Mutational analysis of a minibinder against a Renibacterium salmoninarum cupin

An arginine on the N-terminal strand of the target, a cupin type-2 domain-containing protein from Renibacterium salmoninarum, offers a binder a backbone to pair with, an aliphatic stem to lie against and a charge to complement. The starting design, an 82-residue minibinder, uses all of these. The structures and effects described here are computational predictions, and none has been tested by experiment.

Target sequence: MTIMRSKLTPHNAPPLHVHSNEDEFWVVLSGKVRFWVGGDSLETCTTHDAGPGAVVYGPRGVAHTFDTVTENSEVLIGNTPGGIEGYFTGLGAQEERRDEEHLDFSGQFGITIIGPAPDLHA

Starting binder sequence: GNSFVLVRVTQDENGKTTVEEIYKTDDEDVPEIEKVKYHDVKRPNGKTTIRFIIKLDGKIYDIIIDAPKNKPSVGRFRELDN

The predicted pose of the binder on its target:
């Protein structure tokens, strides 16, 4: 299993995506976070707004994304089983190439991008 | 980007948890994970239960996630008192 502790800030939501290889869970520690789950676009997802004390679960094969509702939030992001850590270390090594080739890299880790990132602070 | 730390959490056959820091962002305000004790992942009747105890900023949390097979879910955790 992997666990990330992340400070979420405006304009930094991930795109709507699907994991093939792992389930994902979130633990809201502070602030408020909106979750999009289960659709094939941002408009067709079910949304949940969650504050401190909430746990959210997103099984593999089910699309999701999230964005901070408040100016900042803090979350744990877990993946089970492990293996996604290579995606994050690989992104760090390729930070100079943040273009269309990013989609091909995510596919190597079983991550399929199916829609845009939400931005509640646009 | 967001500031984060990423850890790998493994449990051996005797239930011992090992935590390895894999990555952290190059920021002054990177959050920390002080300790993790990974318990069981249970899959009774197509359900998964993920449970761990985690120490964050001197506070201890008992986190239980009911993970119904192929279904999203929302629940709550609690902070443990010392």
């Amino acid at each position: 299993m992997t666990i990330m502790r992340s400070k979420l800030t405006p304009h930094n939501a991930p795109p709507l995506h699907v994991h093939s290889n792992e389930d994902e869970f979130w633990v809201v520690l502070s602030g408020k976070v909106r979750f999009w789950v289960g659709g094939d676009s941002l408009e067709t997802c079910t949304t949940h707004d969650a504050g401190p004390g909430a746990v959210v679960y997103g099984p593999r094969g089910v699309a999701h994304t999230f964005d901070t509702v408040t100016e900042n939030s803090e979350v744990l992001i877990g993946n089970t089983p492990g293996g996604i850590e290579g995606y994050f270390t690989g992104l760090g090594a390729q930070e100079e190439r943040r273009d269309e080739e990013h989609l091909d890299f995510s596919g190597q880790f079983g991550i399929t991008i199916i829609g845009p990132a939400p931005d509640l602070h646009a | 980007g967001n500031s984060f730390v990423l850890v790998r959490v493994t449990q051996d056959e005797n239930g011992k948890t090992t935590v390895e820091e894999i990555y952290k962002t190059d920021d002054e305000d990177v959050p920390e994970i002080e300790k993790v004790k990974y318990h069981d992942v249970k899959r009774p009747n197509g359900k998964t239960t993920i449970r761990f105890i985690i120490k964050l900023d001197g506070k201890i949390y008992d986190i239980i996630i009911d993970a119904p097979k192929n279904k999203p879910s929302v629940g709550r955790f609690r902070e443990l008192d010392n």

The binder's first strand pairs with target Met1 to Lys7, a stretch that includes this arginine, Arg5, and its sixth strand pairs with target Gly53 to Tyr57. Its fourth and fifth strands cover a hydrophobic surface that includes target Ile3, Phe25, Val27 and Leu76. Each variant is made from, and compared with, the best design so far.

Phe77Tyr, in the binder's C-terminal loop, ranks higher. The ring keeps its contacts with target Val27, Gly53 and Val55, extends to Val28 and Ala54, and adds hydrogen bonds to the backbone of Val28 and Gly53. The new hydroxyl probably satisfies polar groups at the edge of this nonpolar patch. Tyr77 is carried forward.

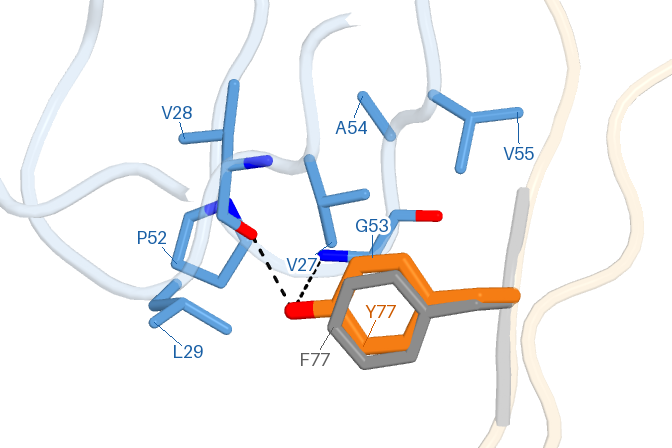
Phe77Tyr near target Val27, Val28, Gly53 and Val55, with the old side chain gray, the new one orange and target residues blue. In every panel, a dashed line is a polar contact in that particular model; the discussion ignores those that don't recur across predictions.

Pro31Lys, in the loop after the second strand, leaves the ranking about the same. Proline rests against target Arg5 and Lys7, whereas lysine keeps only Arg5, and binder Asp29 loses its hydrogen bond to Lys7. New hydrogen bonds near the binder's N terminus may compensate. Pro31 stays.

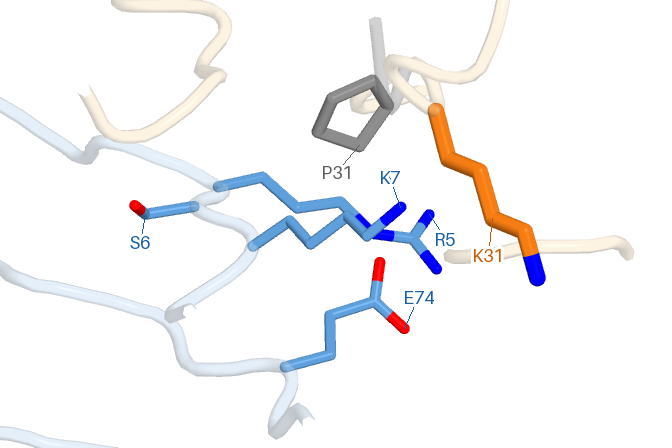
Pro31Lys beside target Arg5 and Lys7.

For Leu6Phe, Ile65Met and Arg76Gln together, the predicted effect is negative. On the first strand, phenylalanine retains leucine's contacts with target Met4, Glu85 and Phe88 and also reaches Thr2, Ile3 and Ile84. Binder Met65 meets the same partners as isoleucine, while Gln76 largely withdraws from target Gly53. The ring's wider reach does not make this combination better, and the set is discarded with no single cause isolated.

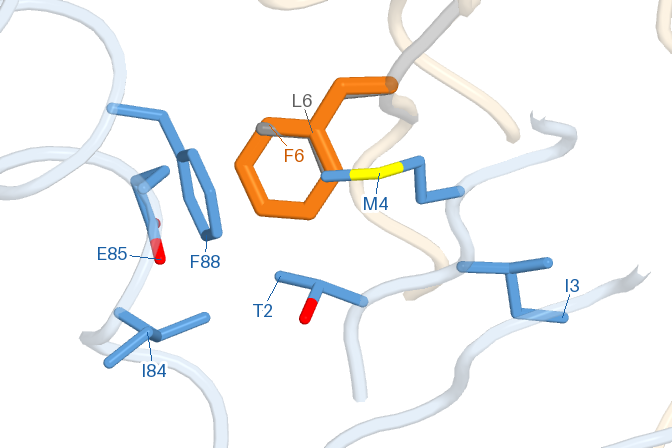
Leu6Phe among target Met4, Ile84, Glu85 and Phe88.

Ser73Ile, on the sixth strand, is inferior by the score. Backbone pairing with target Tyr57 persists, but binder Pro68, Pro72 and Val74 lose their packing against target Tyr57, Pro59 and His48, respectively. The bulkier side chain may displace its neighbours without adding packing of its own, and serine is retained.

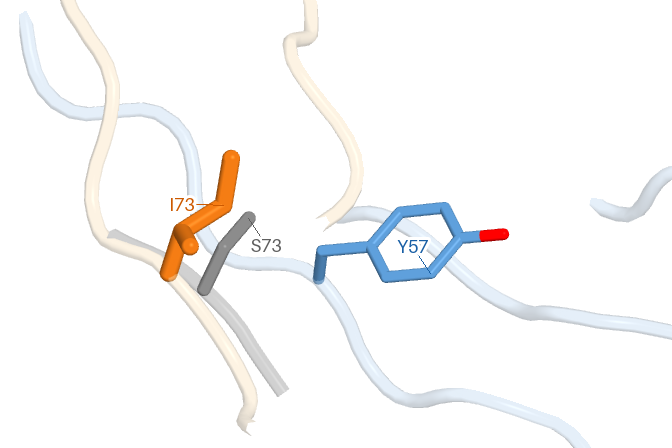
Ser73Ile opposite target Tyr57.

At the adjacent position, Val74Ser has an approximately neutral predicted effect. Valine lies against target His48, while the small, polar serine only grazes Val55 and Val56. This side chain therefore seems to contribute little, and the mutation is not kept.

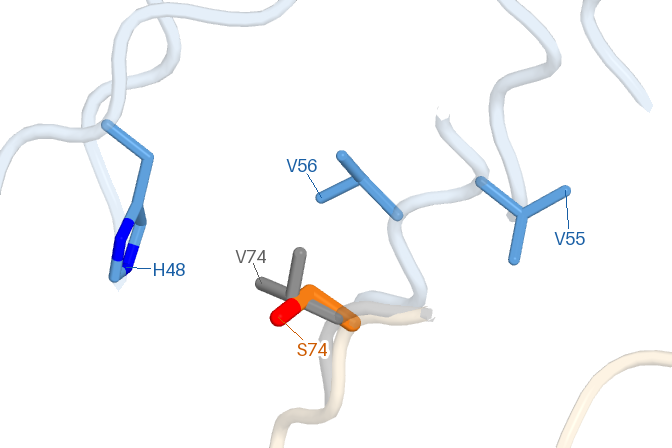
Val74Ser with target His48, Val55 and Val56.

The loop mutation Ile33Phe ranks lower. Phenylalanine adds target Met4 and Leu76 to isoleucine's contacts with Ile3 and Arg5, but binder Phe52 separates from target Met1 and binder Ile54 from target Ile3. The ring may crowd a space that the fourth strand already helps to fill. Ile33 remains.

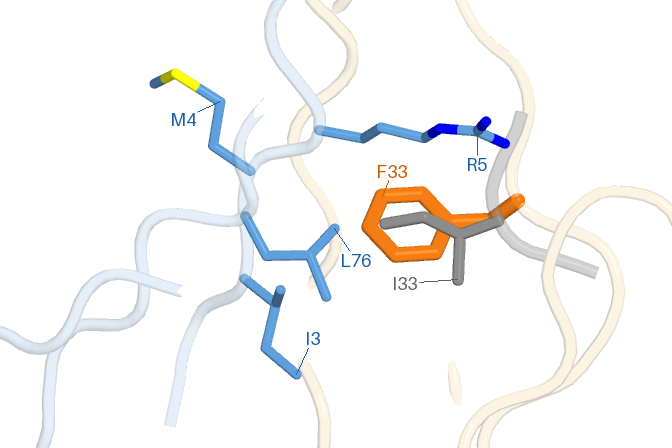
Ile33Phe near target Ile3, Met4, Arg5 and Leu76.

The variant combining Ile22Val, Thr48Ile and Asn70Asp is superior by the score. On the fourth strand, threonine has no stable partner, whereas isoleucine lies against target Asp23 and Tyr57. Binder residue 22 still touches target Glu85, binder residue 70 stays peripheral, and binder Tyr23 gains contact with target Phe88. The added nonpolar surface at position 48 is a plausible explanation, although no variant isolates it. All three mutations are carried forward.

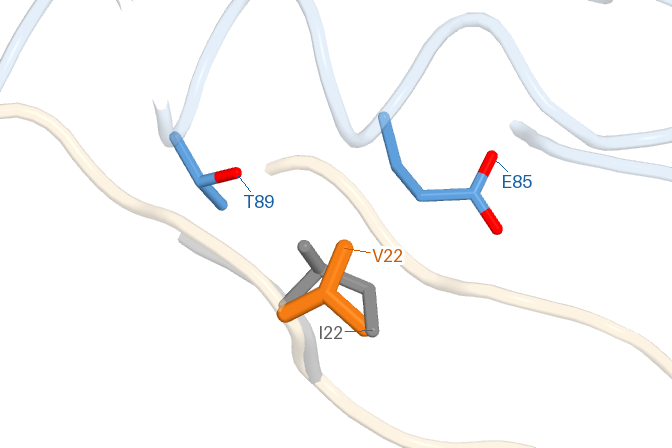
Ile22Val beside target Glu85 and Thr89.

Asp29Leu, Ile50Ser and Pro68Gly jointly rank lower and are dropped. Binder residue 29 loses its backbone hydrogen bond to target Lys7, and serine on the fourth strand gives up isoleucine's packing against target Phe25 and Thr80. Glycine, like proline, only skims target Tyr57. Uncovering the Phe25 ring may be costly, but the mutations' effects cannot be separated.

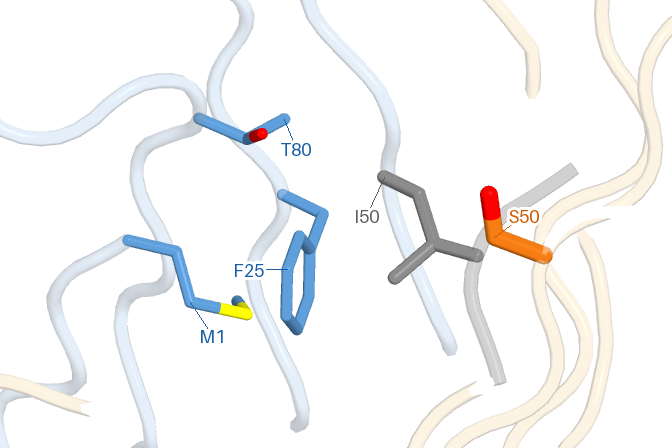
Ile50Ser with target Met1, Phe25 and Thr80.

The predicted effect of Arg43Val with Gly75Arg is negative. Although close to the like-charged target Arg60, the binder's loop residue Arg43 forms a salt bridge with target Asp23 and hydrogen bonds with target Thr80, none of which valine can supply. Binder Arg75 preserves backbone pairing with target Val55, but binder Tyr77 loses its packing against target Val28. Either mutation could be responsible, and neither is kept.

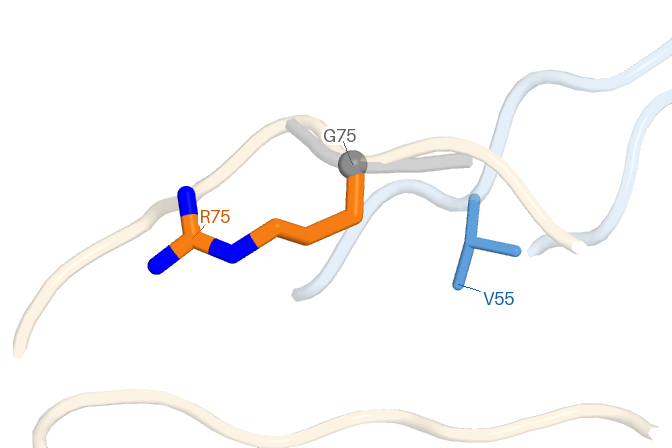
Gly75Arg opposite target Val55.

Tyr23Pro, on the second strand, ranks below the best design so far. Tyrosine leans on the target's helical Phe88 and Thr89, whereas proline scarcely reaches Thr89. Proline also lacks the amide hydrogen used in sheet pairing, so both lost packing and a disturbed strand may contribute. Tyr23 stays.

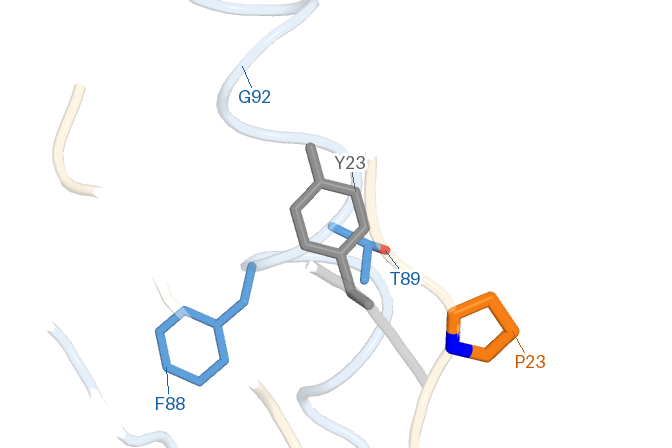
Tyr23Pro near target Phe88, Thr89 and Gly92.

Gly1His with Ile33Met is inferior by the score and is set aside. The binder's N-terminal histidine gains a backbone hydrogen bond to target Asn12, and methionine adds contact with target Met4. As with Ile33Phe, binder Ile54 parts from target Ile3, suggesting that longer side chains fit poorly at position 33, though the histidine may also play a part.

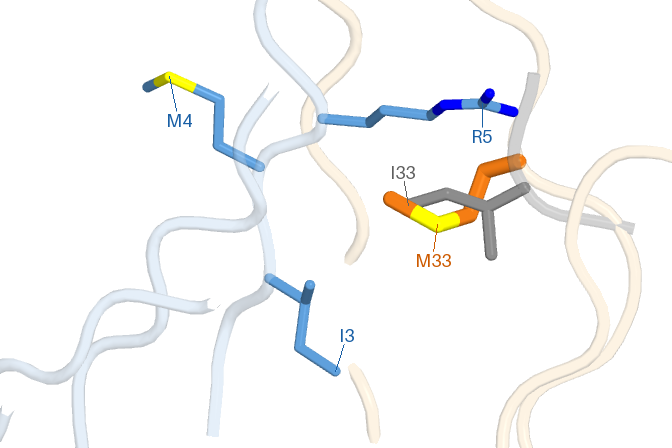
Ile33Met beside target Ile3, Met4 and Arg5.

Lys69Ala, in the loop before the sixth strand, makes essentially no difference to the ranking. The hydrogen bond to target Tyr57 comes from the binder's backbone and survives the loss of the long side chain, which probably explains the tolerance. The design keeps lysine.

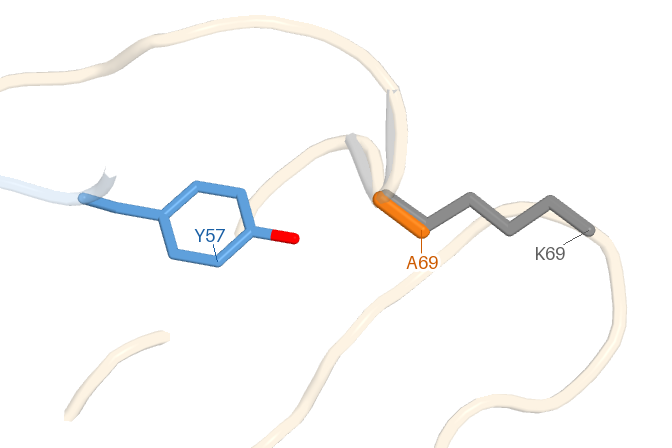
Lys69Ala near target Tyr57.

With Asp29Ser and Phe52Leu, the design ranks higher. Serine preserves the loop's backbone hydrogen bond to target Lys7. On the fourth strand, leucine holds target Ile3 and Phe25 but releases Met1, while binder Ile63 gains contact with target Val55. A smaller hydrophobic residue may let the sheets settle together, but the contacts do not clearly explain the gain or assign it to either mutation. Both are carried forward.

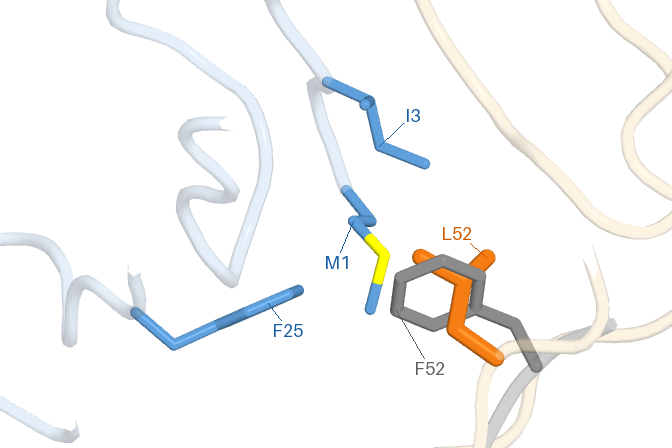
Phe52Leu among target Met1, Ile3 and Phe25.

Arg8Trp paired with Ser29Trp has a negative predicted effect. The first strand loses its salt bridge to target Glu85, which a neutral indole cannot replace. Binder Trp29 lies against target Lys7 and Glu74 but no longer makes the backbone hydrogen bond. The new packing apparently fails to offset the lost polar interactions, and the pair is discarded.

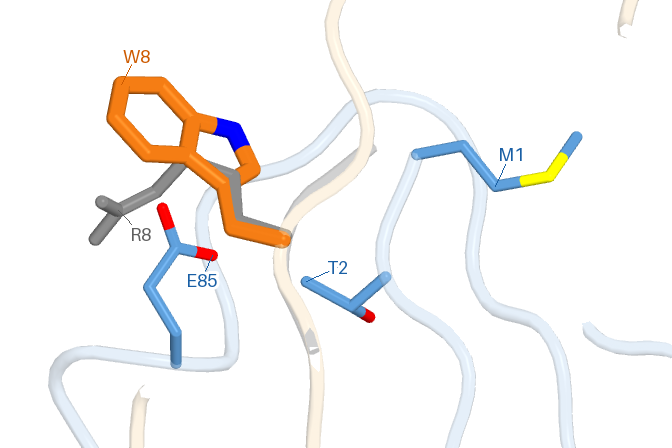
Arg8Trp with target Met1, Thr2 and Glu85.

Asp70Val ranks about level with the best design so far. Either residue only brushes target Pro59 and Val62, so charge at this loop position appears to matter little. Asp70 is retained.

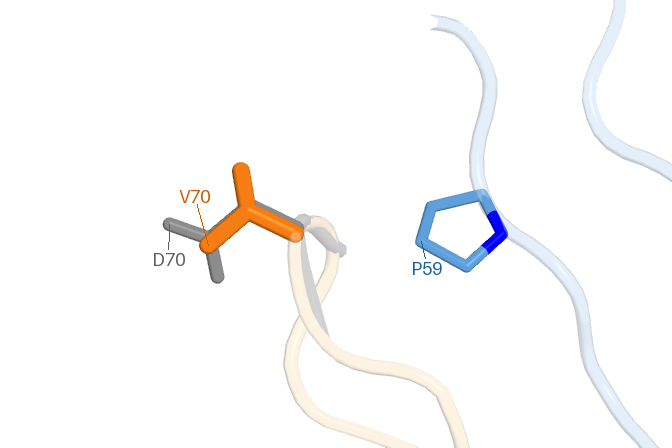
Asp70Val near target Pro59.

Leu6Asn, Glu32Trp and Ile50Thr together rank far lower. Asparagine gives up leucine's close fit against target Met4, Glu85 and Phe88, threonine loses target Phe25, and the loop at binder residue 32 loses its backbone hydrogen bond to target Arg5. Placing polar side chains at separate hydrophobic patches plausibly explains much of the large drop, although individual contributions are unknown. None is adopted.

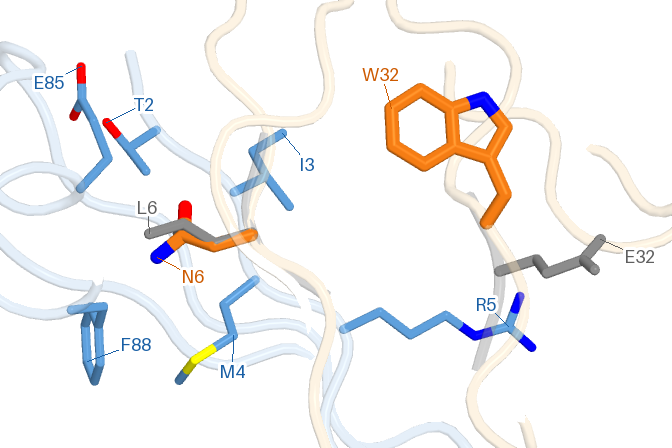
Leu6Asn and Glu32Trp with target Met4, Arg5, Glu85 and Phe88.

The combination of Ile50Val, Leu56Trp and Pro72Met is far inferior by the score. The shorter valine no longer reaches target Phe25. On the same strand, tryptophan keeps target Arg5 but loses Leu29 and Leu76, perhaps because it is too large for leucine's niche. In the loop, methionine keeps target Val37 and exchanges Pro59 and Val62 for Val56. Shape seems to matter even among hydrophobic residues, though no single mutation can be blamed, and the set is dropped.

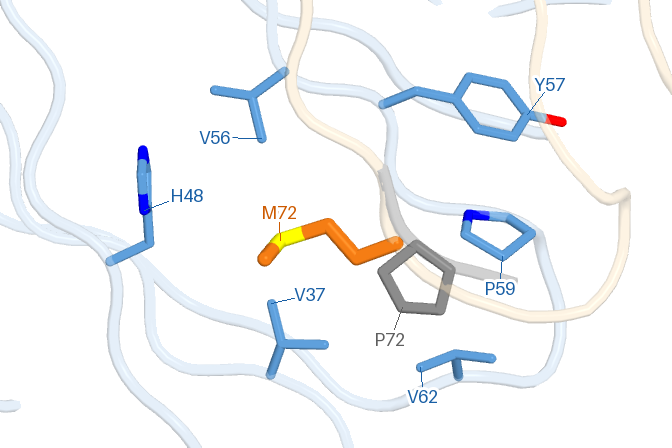
Pro72Met among target Val37, Val56, Pro59 and Val62.

The best design overall carries Ile22Val, Asp29Ser, Thr48Ile, Phe52Leu, Asn70Asp and Phe77Tyr. It ranks far higher than the starting design, and its interface is predicted with confidence.

Final binder sequence: GNSFVLVRVTQDENGKTTVEEVYKTDDESVPEIEKVKYHDVKRPNGKITIRLIIKLDGKIYDIIIDAPKDKPSVGRYRELDN

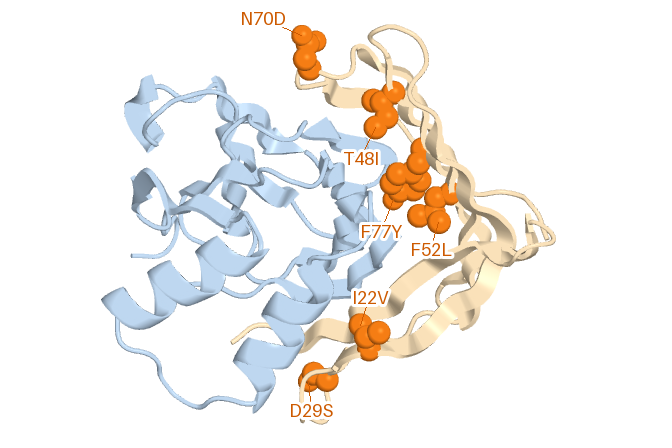
The final complex, with the target pale blue, the binder pale orange and side chains that differ from the start as orange spheres.

Against this target, the predictions favor a binder that pairs its backbone with the target strands at Met1 to Lys7 and Gly53 to Tyr57 and fills the intervening surface with aliphatic side chains. Binder Ile48 sits against target Asp23 and Tyr57, binder Ile50 and Leu52 cover target Phe25, and binder Ile54 and Leu56 cover target Ile3, Leu29 and Leu76. Binder Leu6 and Tyr23 supply nonpolar and aromatic surface to the target's helix. Around this core, the models favor tyrosine at binder position 77, the one improvement traced to a single mutation, and retain salt bridges from binder Arg8, Arg43 and Asp57 to target Glu85, Asp23 and Arg5, respectively.

Binder positions 31, 69, 70 and 74 tolerate the single substitutions tried. The predictions disfavor proline at 23, phenylalanine at 33 and isoleucine at 73. On the weaker evidence of combined mutations, they also argue against polar or shorter residues at 6 and 50, large rings at 6 and 56, and removal of the arginines at 8 and 43. A side chain that reaches more of the target tends to rank lower when its neighbours lose their own packing in exchange.